# Editing a minibinder against the regulator YtcD

The chemical problem at this site was to cover a greasy patch that lies among charged groups. The target, the putative bacterial HTH-type transcriptional regulator YtcD, presented Leu28, Phe31, Phe34 and Leu100 near the acidic Asp97, Glu104 and Glu107, with a glycine-containing loop to one side. The binder was a 65-residue miniprotein. All structures and binding effects described here were calculated, and none was measured at the bench.

Target sequence: MRKQYTAITAATDAENALKLIEGRWKLLILFNLFGGQVKRFSELERHIPGISQKMLIQQLRQLEIDGLVKRIVHHQVPPKVEYCMTDWGQSLCPALDALLKWFELREELASKDISPMNHQS

Starting binder sequence: EEDEEVSEEEMEALAKKNSQARWMYRIYRRLLKALKKGKDDSEYIQSLIKAARRFFARAARKAQQ

The predicted pose of the binder on its target:
Amino acid sequence: MRKQYTAITAATDAENALKLIEGRWKLLILFNLFGGQVKRFSELERHIPGISQKMLIQQLRQLEIDGLVKRIVHHQVPPKVEYCMTDWGQSLCPALDALLKWFELREELASKDISPMNHQS
Amino acid sequence: EEDEEVSEEEMEALAKKNSQARWMYRIYRRLLKALKKGKDDSEYIQSLIKAARRFFARAARKAQQ
Repeated sequence: MRKQYTAITAATDAENALKLIEGRWKLLILFNLFGGQVKRFSELERHIPGISQKMLIQQLRQLEIDGLVKRIVHHQVPPKVEYCMTDWGQSLCPALDALLKWFELREELASKDISPMNHQS
Repeated sequence: EEDEEVSEEEMEALAKKNSQARWMYRIYRRLLKALKKGKDDSEYIQSLIKAARRFFARAARKAQQ
């Protein structure tokens, strides 16, 4: 059983996790799908001003490959295709909150501590 | 359009009912703070805020059913 957490493995995992939501369009798409929302392509396009159809297709494809979004095909007449978060994708919400909380701490510590961090410059 | 009718009081009430709304409300509040501080990406942040408001508009409609 291979379960080794080294500094290199942790750094690689952190890099990969950050890449999952890298870029402006991925977060906008995810925010429109959080909370069990199910949307057609045209609805997402309408809710994300400035995105091209080509870009939306590319971003949805990547989000699906990465396991954050799933495409739902309803075999009916006419066919209906929708997008929603996976369960794992939905769990990103608390992770984003934690990341933003951490980022805000930077300003709080800067206002209380006039010296820079203890790291060598 | 209808997502603009959800008040912050309504959002907060929904946030007490389930964890998804709670996390989204906390993120929404942080986005409002970021909008007040930053000017470089205000359109981007406003788009995220609008998406969060749509989340709450939908949640409010479901809560009334």

At the start, the binder's second helix laid Trp23, Met24 and Ile27 against the target, while its Arg26, Arg30, Lys33 and Lys37 paired with the target's acids. Its third helix contributed Tyr44, Leu48, Ala51, Arg54, Phe55 and Arg58. Each step edited the incumbent, the best binder up to that point, and was judged against it.

## Arginine 30 to tyrosine

Changing arginine 30 to tyrosine, in the second helix, weakened predicted binding. Arginine had formed salt bridges with the target's Asp97 and Glu104 while lying against Leu100 and Lys101. Tyrosine touched the target's Leu100, Phe103 and Glu104, but a neutral ring cannot form salt bridges. The new packing apparently did not repay the lost charge pairing, and arginine stayed.

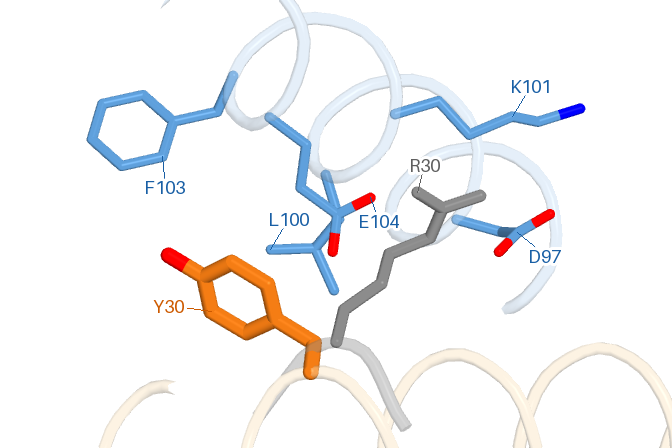
Arginine 30 to tyrosine near the target's Asp97, Leu100, Phe103 and Glu104, with the old side chain gray, the new one orange and target residues blue. In every panel, a dashed line is a polar contact in that particular model; the text follows the consensus of the predictions, so the two can differ.

## Methionine 24 to phenylalanine and arginine 58 to phenylalanine

Editing methionine 24 and arginine 58 both to phenylalanine gave a design that outperformed the incumbent in silico. In the second helix, methionine had touched the target's Phe34, and the new ring reached Phe31 and Cys93 as well. In the third helix, arginine had rested on the target's Gln37, and its replacement also covered Gly36.

Aromatic rings pack well against one another and against the exposed backbone at a glycine, so either edit could have helped. Neither was tested alone, and both were carried forward.

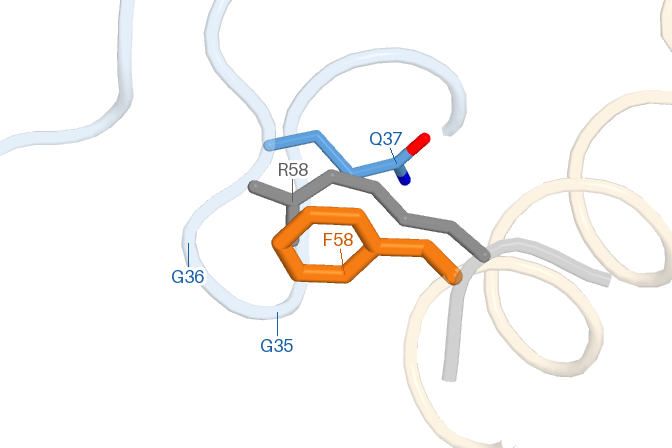
Arginine 58 to phenylalanine beside the target's Gly35, Gly36 and Gln37.

## Phenylalanine 55 to glutamine

The edit of phenylalanine 55 to glutamine was strongly disfavored by the calculation. This third-helix ring had lain on the target's Phe34 and Gly35. With glutamine, the calculation found no reliable placement for the binder, so the new contacts could not be read. A flexible amide was plausibly a poor substitute for a broad, flat surface against this loop. The edit was dropped.

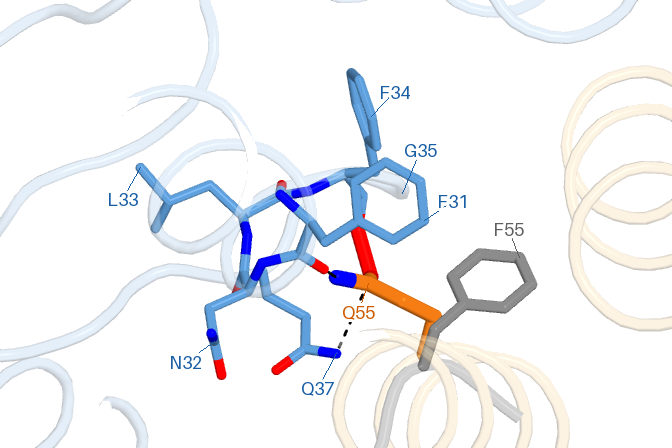
Phenylalanine 55 to glutamine, with target residues including Phe34, Gly35 and Gln37.

## Isoleucine 27 to leucine and aspartate 41 to glutamate

Predicted binding was weaker when isoleucine 27 to leucine was combined with aspartate 41 to glutamate. In the second helix, isoleucine had touched the target's Phe31, Asp97 and Leu100, whereas leucine left Asp97 uncovered. The binder's loop residue Asp41 had no persistent contact in this incumbent, and the longer glutamate made a salt bridge to the target's Arg24.

An added salt bridge thus did not guarantee a better design, although the paired edits could not be weighed separately. Neither was kept.

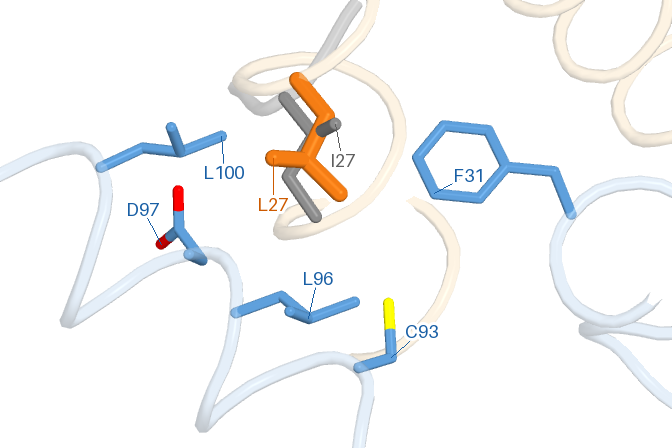
Isoleucine 27 to leucine among the target's Phe31, Asp97 and Leu100.

## Phenylalanine 55 to tyrosine

Changing phenylalanine 55 to tyrosine was computed to be favorable. Phenylalanine had contacted the target's Phe34 and Gly35, while tyrosine held only the Gly35 contact, so the contacts did not explain the gain. Together with the glutamine result, it suggested that the position needed an aromatic ring and had room for a hydroxyl. Tyr55 joined the incumbent.

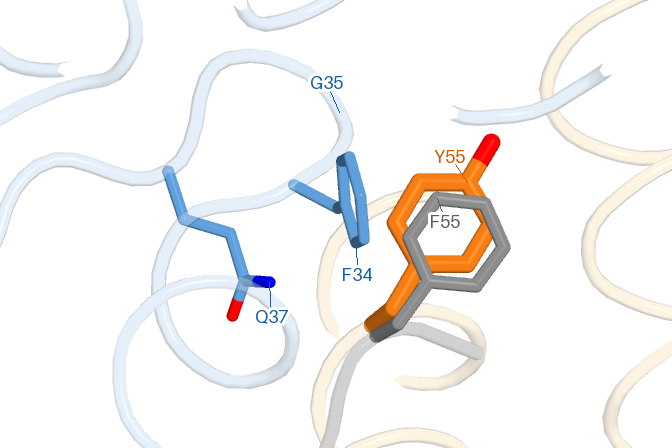
Phenylalanine 55 to tyrosine next to the target's Phe34, Gly35 and Gln37.

## Isoleucine 27 to glutamine

With isoleucine 27 edited to glutamine, predicted binding was stronger. Isoleucine had packed against the target's Phe31, Cys93, Asp97 and Leu100. Glutamine retained Phe31 and formed a hydrogen bond to Asp97. Nearby, the binder's Trp23 gave up the target's Pro94, gained Phe31 and Phe34, and hydrogen-bonded to the backbone of Cys93. The binder's Phe24 lost its own contact with that cysteine.

Glutamine probably suited this border between greasy and acidic surface, because its methylene groups can lie on a ring while its amide satisfies a carboxylate. The better-seated tryptophan may also have contributed. Gln27 was carried forward.

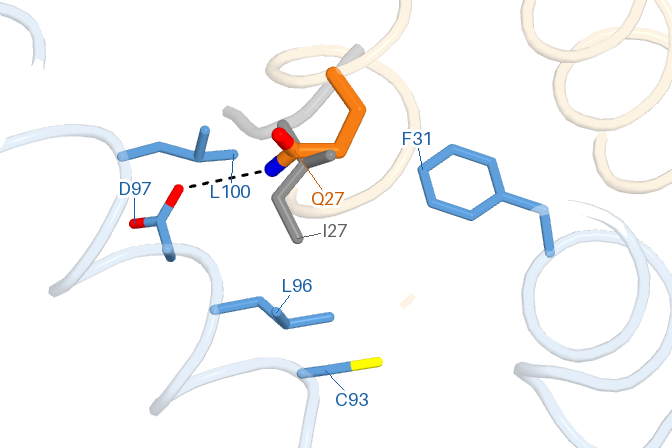
Isoleucine 27 to glutamine with the target's Phe31, Cys93, Asp97 and Leu100.

## Tyrosine 44 to phenylalanine and leucine 48 to serine

Tyrosine 44 to phenylalanine, made with leucine 48 to serine, underperformed badly in silico. Both positions lay in the third helix. Phenylalanine preserved tyrosine's packing on the target's Arg24 and Leu28, but serine kept only Phe31 where leucine had also reached Leu28. The binder also lost the salt bridge from Asp41 to the target's Arg24 and the hydrogen bond from Arg54 to the target's His47 backbone.

A small polar residue on a hydrophobic patch was a plausible cause, though the missing tyrosine hydroxyl could not be excluded. Both edits were discarded.

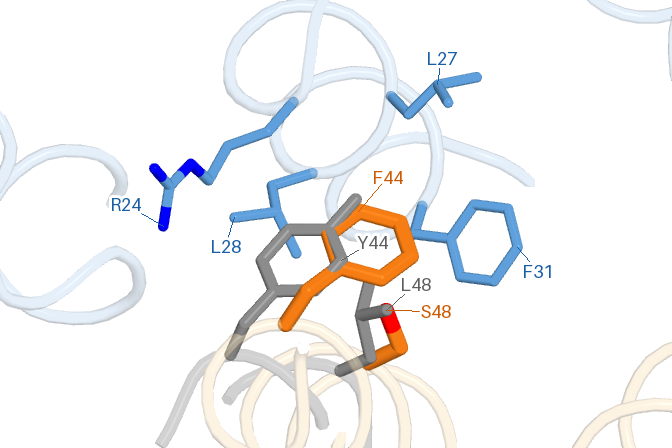
Tyrosine 44 to phenylalanine and leucine 48 to serine facing the target's Arg24, Leu27, Leu28 and Phe31.

## Serine 47 to alanine

Serine 47 to alanine left predicted binding about the same. Either side chain, projecting from the third helix, only grazed the target's Leu28 and Pro49. The hydroxyl apparently did little at this fringe of the interface, and the incumbent kept its serine.

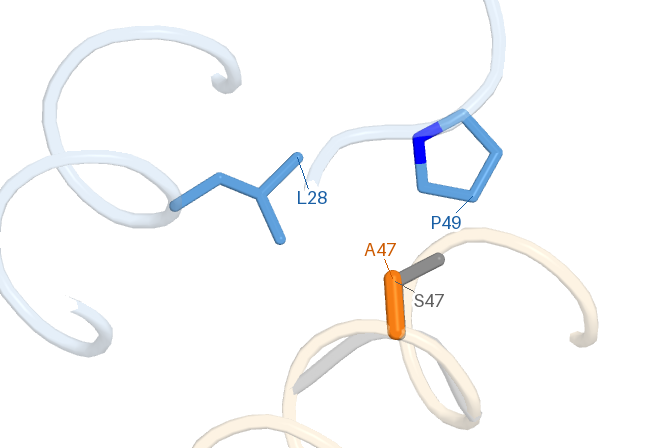
Serine 47 to alanine near the target's Leu28 and Pro49.

## Glutamine 27 to leucine and alanine 59 to glutamine

The calculation heavily disfavored glutamine 27 to leucine together with alanine 59 to glutamine. Leucine packed on the target's Phe31 and Leu100 but could not hydrogen-bond to Asp97, and the binder's Trp23 lost its bond to the Cys93 backbone. In the third helix, where alanine had made no lasting contact, Gln59 bonded to the target's Gly35 backbone.

Other contacts appeared too, including a salt bridge from the binder's Glu2 to the target's Arg46. These gains seemingly fell short of the losses, and this step alone could not divide the blame. The incumbent stood.

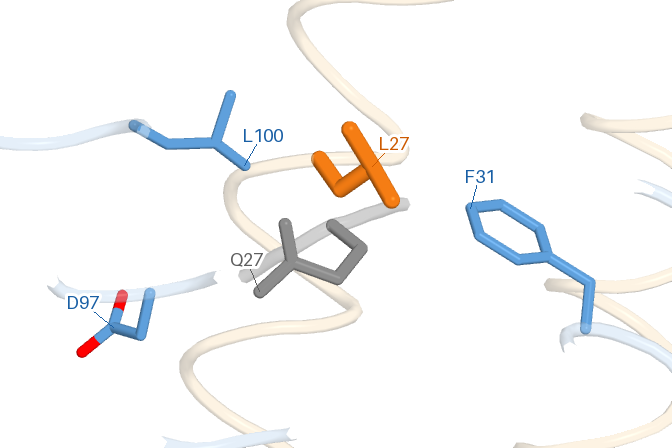
Glutamine 27 to leucine against the target's Phe31, Asp97 and Leu100.

## Serine 19 to proline

The edit of serine 19 to proline was computed to be roughly neutral. Neither residue engaged the target from this spot in the second helix. Proline often disrupts helices, but it is easier to accommodate near their beginnings, which may have applied here. It was not adopted.

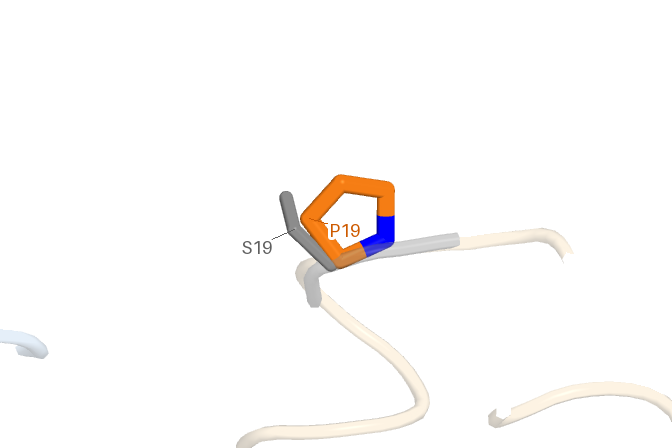
Serine 19 to proline, with no target residue close enough to be drawn.

## Alanine 59 to glutamine

On its own, alanine 59 to glutamine made predicted binding much weaker. Neither side chain held a steady contact with the target, so the earlier bond to Gly35 did not recur. The binder's Arg26 stopped packing on the target's Asp97, but this distant change hardly explained so large a penalty. Alanine was retained.

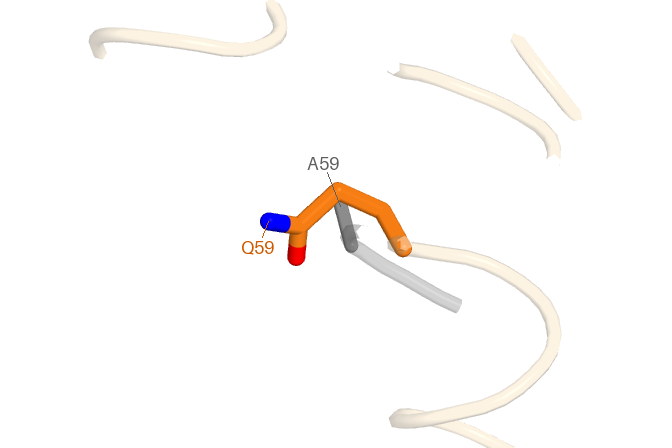
Alanine 59 to glutamine, with no target residue near enough to show.

## Alanine 60 to glycine

Alanine 60 to glycine performed about as well as the incumbent in silico. This third-helix position stayed clear of the target with either residue. The binder's Arg26 again lost its packing on the target's Asp97, now without evident cost, which argued against that contact explaining the previous result. The edit was not kept.

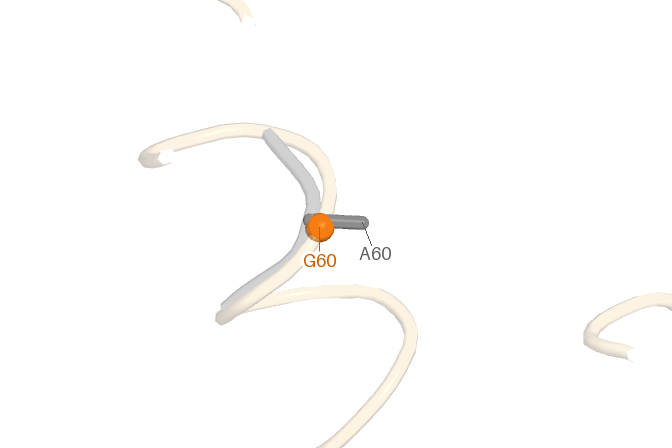
Alanine 60 to glycine, with no target residue within drawing range.

## Glutamine 27 to leucine

Made alone, glutamine 27 to leucine was computed to be highly unfavorable. Leucine kept the target's Phe31 and added Leu100, at the expense of the hydrogen bond to Asp97. The binder's Trp23 and Arg54 also lost their bonds to the target backbone at Cys93 and His47, and Tyr55 slipped off the target's Gln37.

This step isolated position 27. With both leucine and isoleucine ranking below glutamine, a polar partner for Asp97 seemed more valuable than extra hydrophobic contact. Glutamine remained.

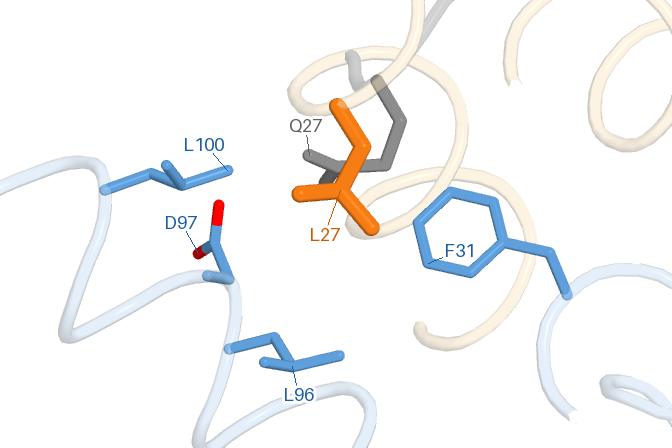
Glutamine 27 to leucine beside the target's Phe31, Leu96, Asp97 and Leu100.

## Arginine 30 to tryptophan

The design with arginine 30 edited to tryptophan underperformed in silico. Arginine had bridged the target's Asp97 and Glu104 and packed on Leu100, whereas tryptophan merely rested on Glu104. The binder's Gln27 also lost its hydrogen bond to Asp97. As with tyrosine, the likely lesson was that a ring could not replace a positive charge between these acids, and arginine stayed.

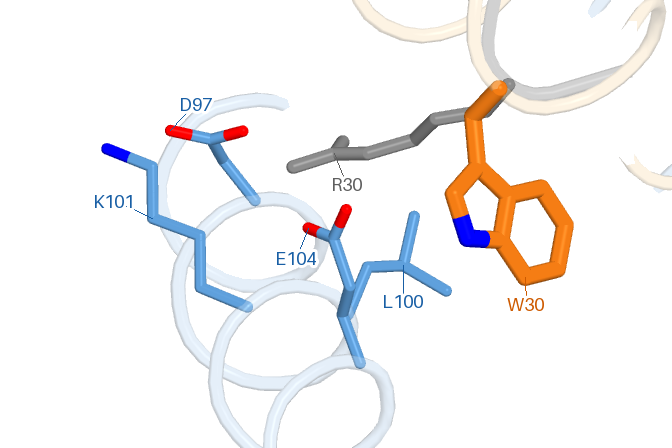
Arginine 30 to tryptophan near the target's Asp97, Leu100 and Glu104.

## Glutamine 27 to leucine and serine 47 to alanine

Pairing glutamine 27 to leucine with serine 47 to alanine gave far weaker predicted binding. Leucine touched only the target's Phe31, without the bond to Asp97, while alanine settled on Pro49, which serine had only brushed. The binder's Lys37 also lost its salt bridge to the target's Glu107. Since the alanine edit alone had been neutral and the leucine edit alone very costly, leucine was the probable cause. Neither was carried forward.

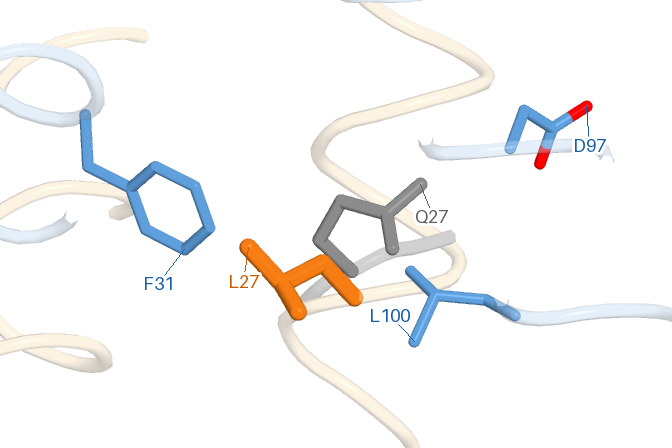
Glutamine 27 to leucine, shown with the target's Phe31, Asp97 and Leu100.

## Arginine 26 to tryptophan

Arginine 26 to tryptophan, in the second helix, was disfavored by the calculation. Arginine had formed a salt bridge with the target's Asp97, despite lying near the like-charged Lys101. Tryptophan removed that possible repulsion and still packed on Asp97, but the salt bridge vanished, as did the hydrogen bond from the binder's Gln27. Satisfying the aspartate appeared to matter more than avoiding the lysine, and the edit was dropped.

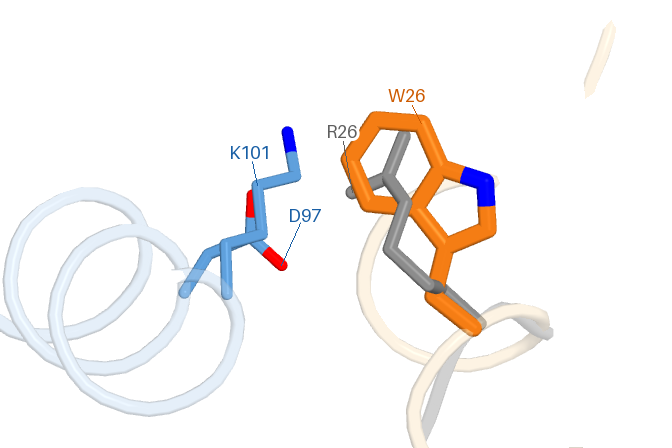
Arginine 26 to tryptophan by the target's Asp97 and Lys101.

## The final design

The best design combined methionine 24 to phenylalanine, isoleucine 27 to glutamine, phenylalanine 55 to tyrosine and arginine 58 to phenylalanine. It far outperformed the starting binder in silico, and its interface was modelled with confidence.

Final binder sequence: EEDEEVSEEEMEALAKKNSQARWFYRQYRRLLKALKKGKDDSEYIQSLIKAARRYFAFAARKAQQ

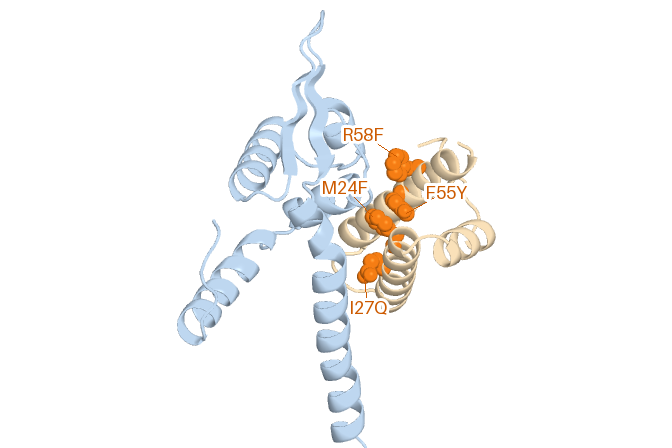
The whole final complex, with the target pale blue, the binder pale orange and the side chains that differ from the start as orange spheres.

## What this target wants from a binder

The predictions favored polar partners for the target's acids: arginines at binder positions 26 and 30, and glutamine at 27, all converging on Asp97, with Arg30 also reaching Glu104. They favored an aromatic ring at binder position 55, with tyrosine the best residue tried, against the target's Gly35 loop.

Phenylalanines at binder positions 24 and 58 were favored as a pair, covering the target's Phe31 and Phe34 and its Gly36 and Gln37, respectively. The binder's Trp23, Tyr44 and Leu48 completed the modelled hydrophobic face, although none was tested alone. Binder positions 19, 47 and 60 tolerated the edits tried.

The calculations argued against aromatic replacements at binder positions 26 and 30, leucine at 27, glutamine at 55 or 59, and the pairing of Phe44 with Ser48. Overall, they favored rings on the target's hydrophobic patch and loop, with hydrogen-bond donors and positive charge where that patch met the acids.